Mutating a minibinder against a DUF4625 domain-containing protein

The starting design was a helical minibinder of 63 residues, set against strands and a loop of its target, a DUF4625 domain-containing protein from Sphingobacteriaceae. Every structure and outcome described here was predicted by computer, and none was tested experimentally.

Target sequence: MYILRNYFMIAAVSLAAISFSSCSKDDPVPEIDQEEYDGTILTFTEGHYHDDEFHAEGDTLQVRFIRGSDRPYPSHVHLHAGEQYQLDIAMFKNGQNTTAEFGENEHQWFFLGAPADVLDYTYTDNRVGFKGVFTVNKASEGFDLQLVLRHGLDKSQPAAQSWNSPNYREAGGSDDFNKSFELHPVDEGHDHE

Starting binder sequence: QSRYLEQLLLMVAFGFEFEDEDEFAEYMADNGFADPDDPDDQEEARRDYRLFQRLAEQHRRQQ

Predicted starting complex, target first:
């Protein structure tokens, strides 16, 4: 009832219908298991990174995650070998973009699972990862790219010095996000594979 | 009526655009929201897809 009531009260404005804040404070049944963010949007923009600046060339792809699901939408993404992509990550909580609330000293994204020599990544936001550039060095079989956002880690630790650190947990902290999507690095003209 | 109304609203809000009912049903099954071998869950997924389409249309009209 209370969840359905909130949806009906704000159904005329779709995103406002996701606002559970009034339910969690004044309603008789607080939100249950609402510890995750509402959703996360990954935006890949094709372009070139040169002289510490990314020059977008117009093509974008998005991967979306929502609360209550570990499954990305779409299920997989093709990126072209020989190209670079700026990745922008946006985090949403209680219907609002809260990306700016992630302090750079307490947060770092890690990206795991790429086969050797397939991807490079450069942070462009003081090694946080809400903005950075992937370089797709060559085509490969599809793989799961795991994205981990750590909170409260010690970024001075050796385990936090690389974007793909397999031992990132040794720098401490806890997960704010830990989900994967299937990435297909493909040669130009093989987007359907 | 739908057990997944919250999830459907989130899908709409975050711009999910399924190509057809089969893609939607696959997404629901992969998330464990439905057993693809259970006829009752298959019927529920069809109802949920229609609801999702309605919610998505309402969202577009309000933008």
């Amino acid at each position: 009832m209370y969840i359905l009531r909130n949806y009906f009260m704000i159904a005329a404005v779709s995103l406002a219908a996701i606002s559970f804040s009034s339910c969690s404070k004044d309603d008789p049944v607080p939100e249950i298991d609402q510890e995750e963010y509402d959703g996360t949007i990954l935006t890949f923009t094709e372009g070139h990174y040169h002289d510490d600046e990314f020059h977008a060339e117009g093509d974008t792809l998005q991967v979306r995650f929502i609360r209550g699901s570990d499954r990305p939408y779409p299920s997989h993404v093709h990126l072209h070998a020989g190209e670079q992509y700026q990745l922008d990550i946006a985090m949403f909580k209680n219907g609002q973009n809260t990306t700016a609330e992630f302090g750079e000293n307490e947060h770092q994204w890690f990206f795991l699972g790429a086969p050797a020599d397939v991807l490079d990544y450069t942070y462009t936001d003081n090694r946080v990862g809400f903005k950075g550039v992937f370089t797709v060095n060559k085509a490969s079989e599809g793989f799961d790219l795991q994205l981990v956002l750590r909170h409260g880690l010690d970024k001075s630790q050796p385990a936090a010095q690389s974007w793909n650190s397999p031992n990132y947990r040794e720098a401490g902290g806890s997960d704010d996000f830990n989900k994967s999507f299937e990435l297909h690095p493909v040669d130009e003209g093989h987007d359907h594979e | 009526q739908s057990r997944y109304l919250e999830q459907l609203l989130l899908m709409v809000a975050f711009g999910f655009e399924f190509e057809d009912e089969d893609e939607f049903a696959e997404y629901m099954a992969d998330n464990g929201f439905a057993d693809p071998d259970d006829p009752d869950d298959q019927e529920e997924a069809r109802r949920d897809y229609r609801l999702f389409q309605r919610l998505a249309e309402q969202h577009r009209r309000q933008q």

From the binder's first helix, F14 nestled among target D38, G39, I41, I66 and F92 and made a backbone hydrogen bond to target R64. Binder L10 lay against target I66 and R67, binder E6 formed a salt bridge with that arginine, and binder L5, E6 and L9 touched target Y7. In the following loop, binder F16, E17 and F18 gathered around target Y73. From the second helix, binder D30 paired with target R71, and binder N31 hydrogen-bonded to target S69. Each mutant was made from the best design so far, called the parent sequence, and compared with it.

The first mutant carried F18Y, and the modelled interface deteriorated sharply. The loop phenylalanine had rested against target Y73, but with tyrosine the binder could not be placed reliably. The added hydroxyl may have been hard to accommodate, although there were no dependable contacts to show why.

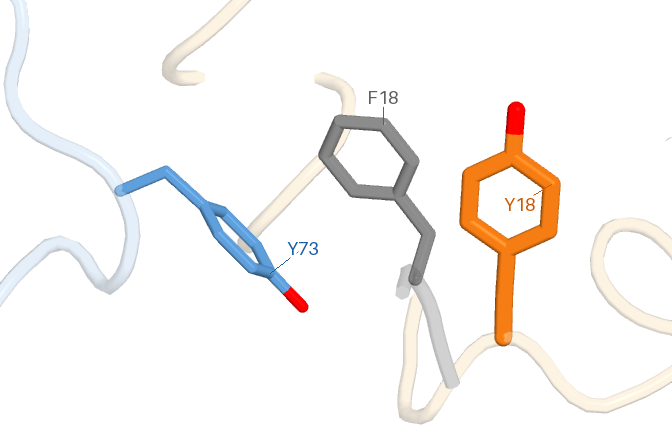
F18Y is overlaid on the parent's pose beside target Y73, with the old side chain gray, the new one orange and the target residue blue. These views use one predicted model apiece and draw its polar contacts as dashes; the text goes by what most predictions agree on, which may be fewer bonds.

With E6T, in the first helix, the modelled interface deteriorated. Glutamate had touched target Y7 and paired with target R67, whereas the mutant had no trustworthy placement. Threonine is short, uncharged and less suited to helices, so losing the salt bridge was one plausible cause.

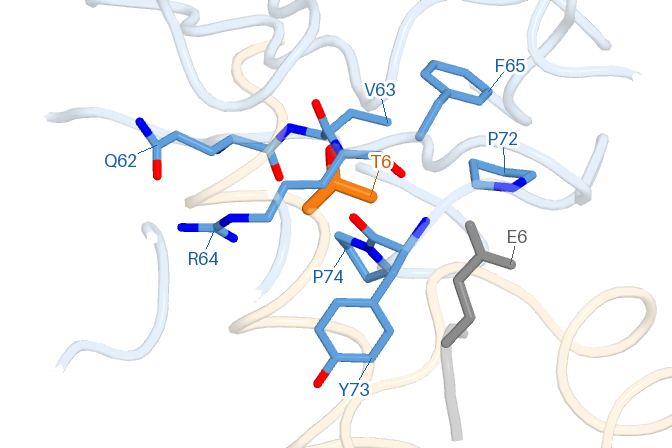
E6T is overlaid on the parent's pose, with target residues including R64, F65, P72 and Y73.

E17D shortened an acidic loop residue, and the modelled interface improved greatly. Aspartate kept the backbone hydrogen bond to target Y73 and added further hydrogen bonding to it. The binder also shifted, letting its E23 pack against and hydrogen-bond to the same tyrosine. Removing a methylene while keeping the charge apparently allowed a closer fit around this ring. E17D became part of the parent sequence.

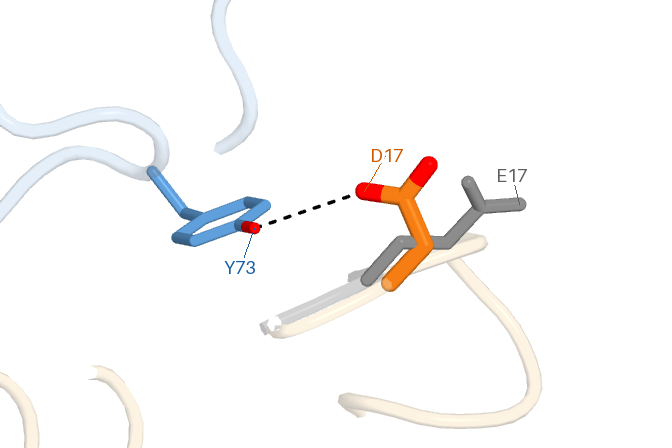
E17D is shown with target Y73.

The modelled interface deteriorated with N31K, in the second helix. Asparagine had hydrogen-bonded to target S69 and leaned on target R71, while lysine only grazed these residues and target I66. In the altered pose, binder D30 gained a salt bridge to target R71, but binder D17 and F18 lost backbone hydrogen bonds to target Y73. A long, positive side chain probably fitted poorly beside the target arginine.

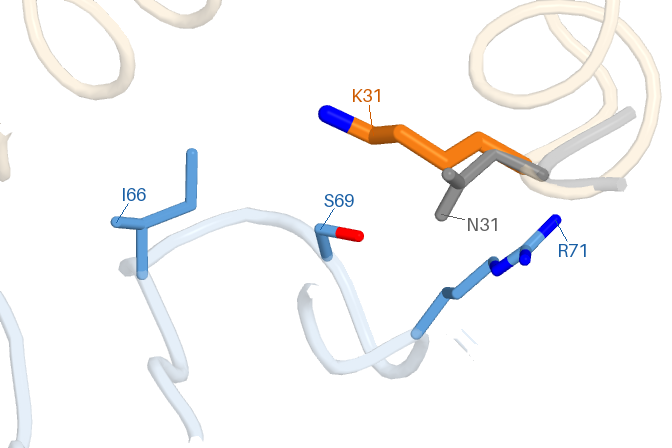
N31K appears with target I66, S69 and R71, with the parent laid onto the new pose.

E23D caused the modelled interface to deteriorate steeply. Glutamate had reached from the second helix to touch and hydrogen-bond to target Y73; aspartate made no lasting contact, and the binder moved. The same shortening that helped at position 17 seemed here to leave the carboxylate out of reach.

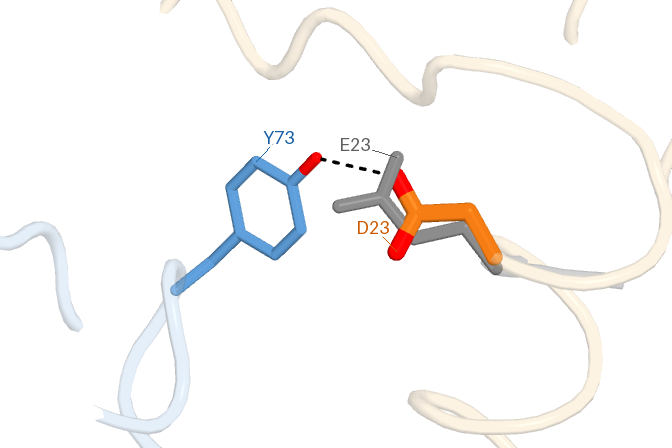
E23D appears with target Y73, with the parent laid onto the new pose.

When E19K reversed a charge in the binder's loop, the modelled interface improved substantially. Glutamate had made no persistent contact, and lysine merely brushed target Y73, so direct contacts explained little. Elsewhere, binder Q7 gained a hydrogen bond to target S69 as binder N31 lost its own, binder G15 gained a backbone hydrogen bond to target R64, and binder Y27 moved its packing from target R71 to P72. A positive charge may have eased repulsion within this very acidic stretch of the binder. The parent sequence now carried E17D+E19K.

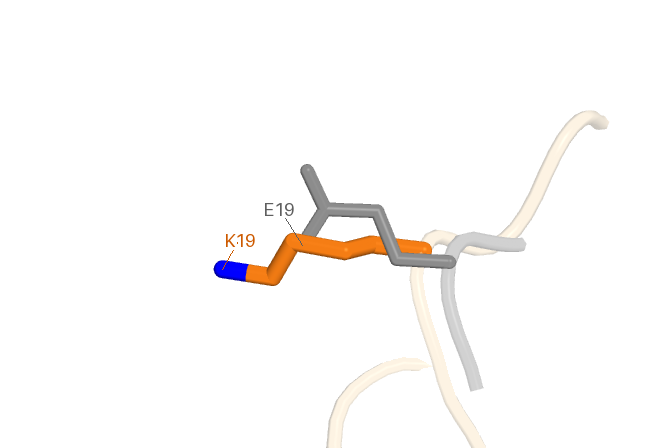
E19K is shown, with no target residue near enough to draw.

P39E, in the third helix, made the modelled interface deteriorate markedly. Neither residue held a steady contact with the target. Even so, binder Q7 lost touch with target G68 and S69, and binder G15 lost its bond to target R64, while binder M11, Y27 and N31 picked up contacts. Proline's rigidity may have helped shape the binder, but the contacts did not establish a cause.

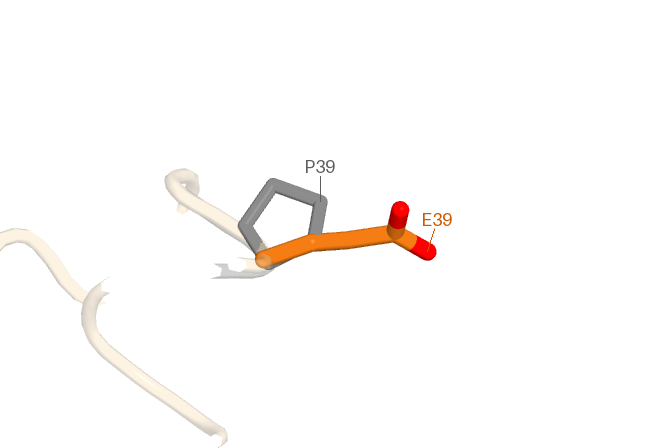
P39E is shown with the parent laid onto the new pose and no target residue nearby.

With Q7P, the modelled interface deteriorated. Glutamine had lain against target G68 and hydrogen-bonded to target S69 and the backbone of target R67. Proline scarcely reached target I66, and the pose changed, removing the bond between binder G15 and target R64. Proline cannot supply glutamine's side-chain hydrogen bonds, and it may also have distorted the first helix.

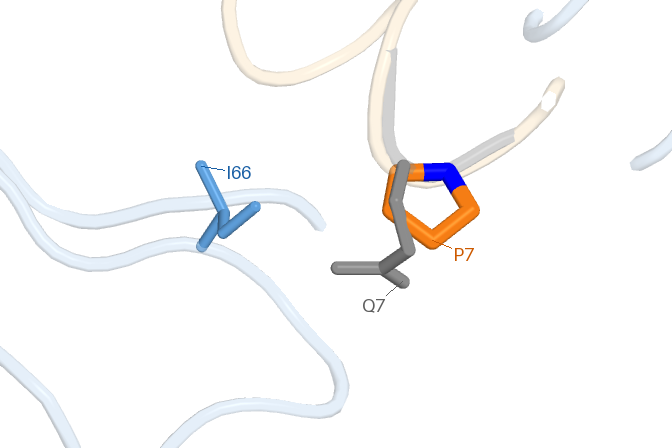
Q7P appears with target I66, with the parent laid onto the new pose.

N31Q lengthened an amide side chain, and the modelled interface deteriorated severely. In this parent, asparagine had packed against target S69 and R71 and hydrogen-bonded to the backbone of target D70 and R71. Glutamine touched and bonded to target S69 alone, while binder Q7 and Y27 lost their bonds to that serine as the pose shifted. Together with N31K, this suggested that the target loop suited a short side chain here, whatever the charge.

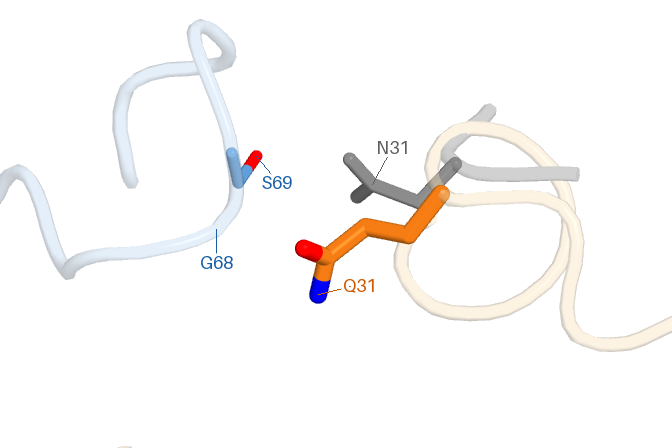
N31Q appears with target G68 and S69, with the parent laid onto the new pose.

F18Y was tried on the E17D+E19K parent, where the modelled interface deteriorated greatly. Tyrosine kept phenylalanine's contact with target Y73, but the binder moved. Its Y27 and D30 gained contacts with target R71, while its Q7, G15 and E23 lost hydrogen bonds to target S69, R64 and Y73, respectively. In both backgrounds, the plain nonpolar ring appeared to be the better fit.

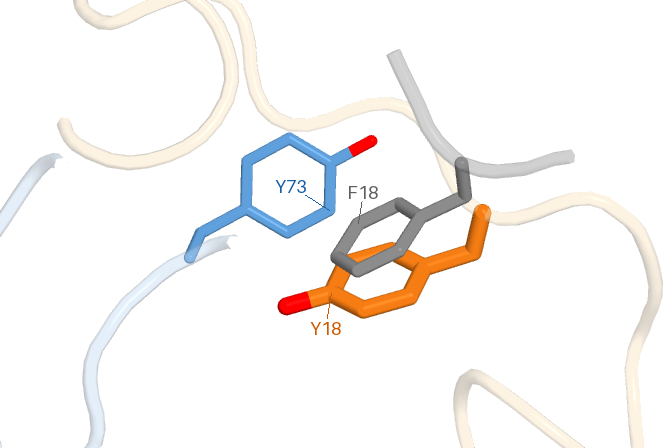
F18Y is shown with target Y73.

A large deterioration of the modelled interface followed Y27W, in the second helix. Tyrosine had rested on target P72 and Y73 while hydrogen-bonding to target S69. Tryptophan instead touched target S69 and bonded to the backbone of target P72, and binder Q7 and G15 lost their bonds to target S69 and R64. The bulkier ring, lacking a hydroxyl, presumably could not span the loop in the same way.

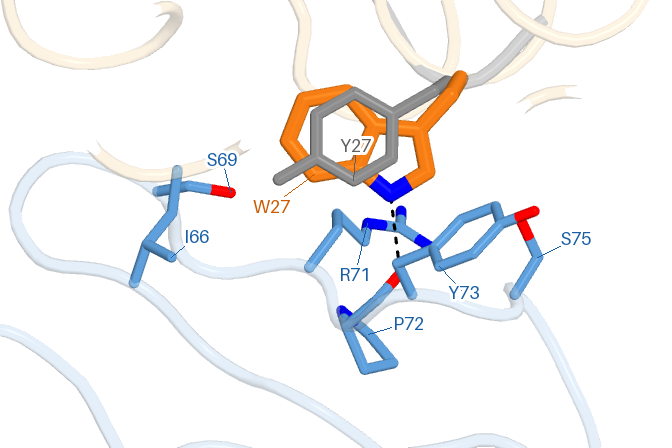
Y27W appears among target residues including S69, P72 and Y73, with the parent laid onto the new pose.

The modelled interface deteriorated in the M28W mutant. Neither side chain at this second-helix position stayed in contact with the target, yet the pose changed, bringing binder M11 against target I66 and breaking the bond from binder G15 to target R64. The effect was probably indirect, perhaps through crowding within the binder.

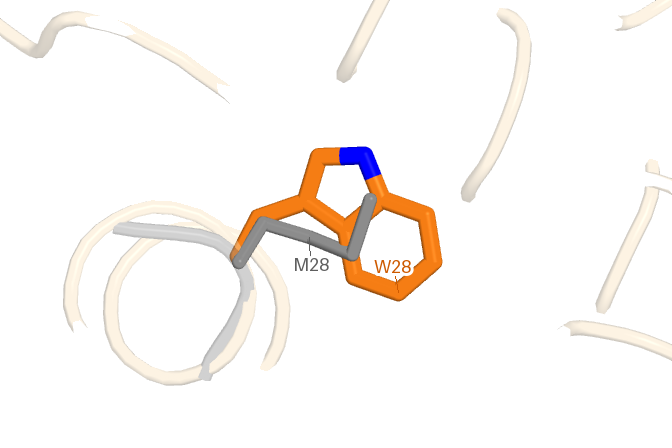
M28W is shown, with no target residue near enough to draw.

After L10H, the modelled interface deteriorated sharply. Leucine had packed from the first helix against target I66 and R67, and with histidine no reliable arrangement emerged. A polar ring was likely a poor match for the greasy surface offered by an isoleucine and the stem of an arginine.

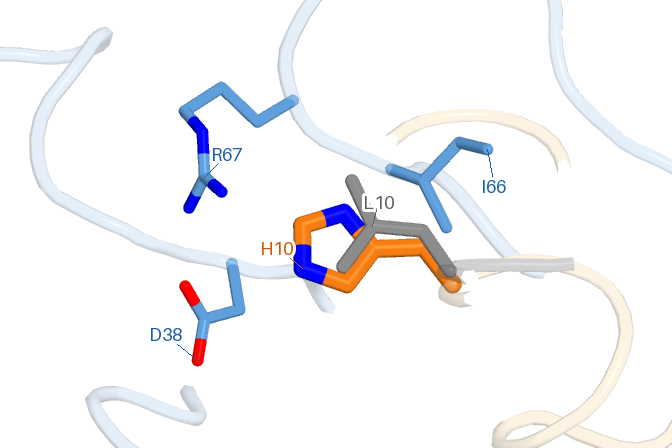
L10H is overlaid on the parent's pose with target D38, I66 and R67.

E6Y made the modelled interface deteriorate. The salt bridge to target R67 gave way to a glancing contact, and binder Q7 lost its hold on target R67, G68 and S69, although binder M11, Y27 and N31 gained contacts. Since both small threonine and large tyrosine fell short, the negative charge seemed to be what mattered.

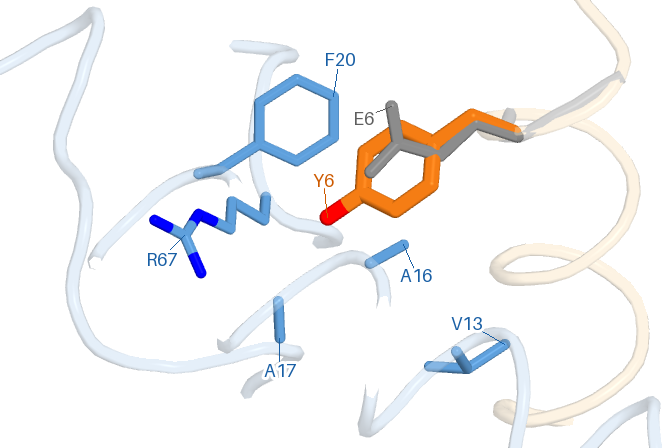
E6Y appears with target V13, A16, A17, F20 and R67, with the parent laid onto the new pose.

F33L, in a binder loop, left the modelled interface about as good as before. Phenylalanine had rested against target S69, which leucine hardly reached. The pose shifted, and binder Q7 lost its contacts with target G68 and S69 at no evident cost, a reason for caution in blaming those losses alone in other mutants. The parent sequence kept F33.

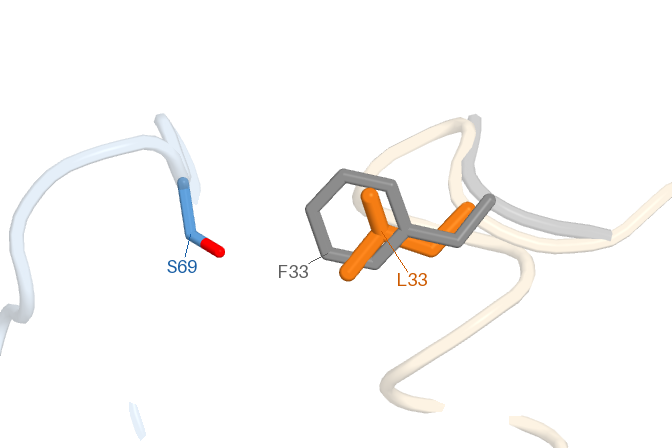
F33L appears with target S69, with the parent laid onto the new pose.

With G15E, the modelled interface deteriorated considerably. Glycine, just after the first helix, had made a backbone hydrogen bond to target R64. Glutamate only skimmed that arginine despite its opposite charge, and binder Q7 and Y27 lost their bonds to target S69 as the binder moved. The turn may have required a backbone shape that glycine adopts most easily.

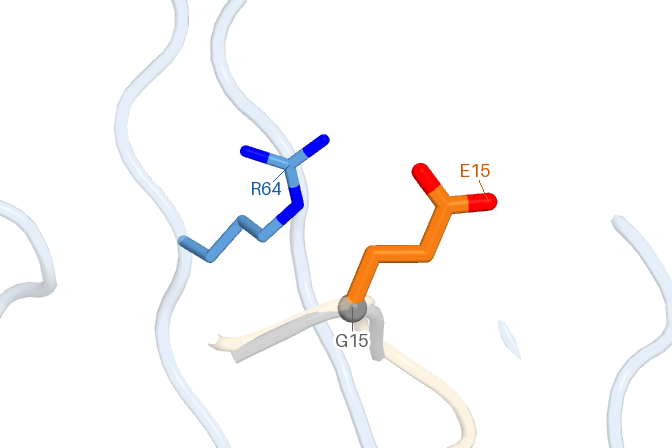
G15E appears with target R64, with the parent laid onto the new pose.

The best design overall was E17D+E19K, whose modelled interface was confidently predicted and greatly improved over the start.

Final binder sequence: QSRYLEQLLLMVAFGFDFKDEDEFAEYMADNGFADPDDPDDQEEARRDYRLFQRLAEQHRRQQ

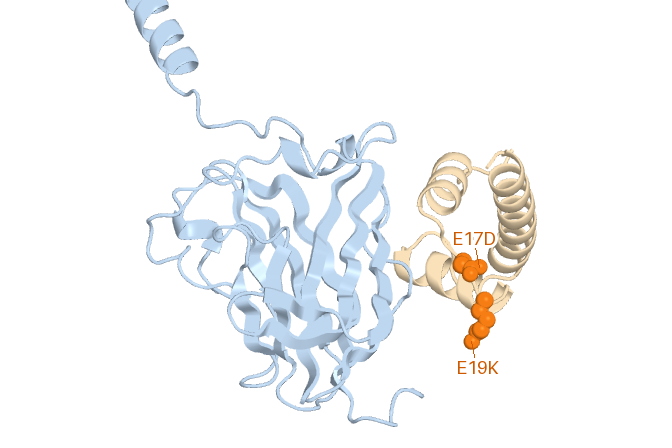
The whole final complex shows the target in pale blue, the binder in pale orange and the E17D+E19K side chains as orange spheres.

For this target, the predictions favored a nonpolar anchor beside closely fitted polar contacts. Binder F14, never varied, covered the strands around target I66 and F92, with a nonpolar L10 alongside. Binder F16, F18 and Y27 surrounded target Y73 with aromatic rings, supported by a short acid at binder position 17 and a longer one at 23. Along the target loop from R67 to R71, the preferred binder residues were an acidic E6, a hydrogen-bonding Q7, tyrosine at 27 and a compact N31. Lysine was favored over glutamate at binder position 19, and position 33 tolerated leucine.

The predictions argued against adding polarity at binder positions 10 or 18, removing the charge at 6, placing proline at 7, shortening 23, or enlarging 15, 27 or 31. They also favored keeping binder M28 and P39, even though neither made steady contact with the target.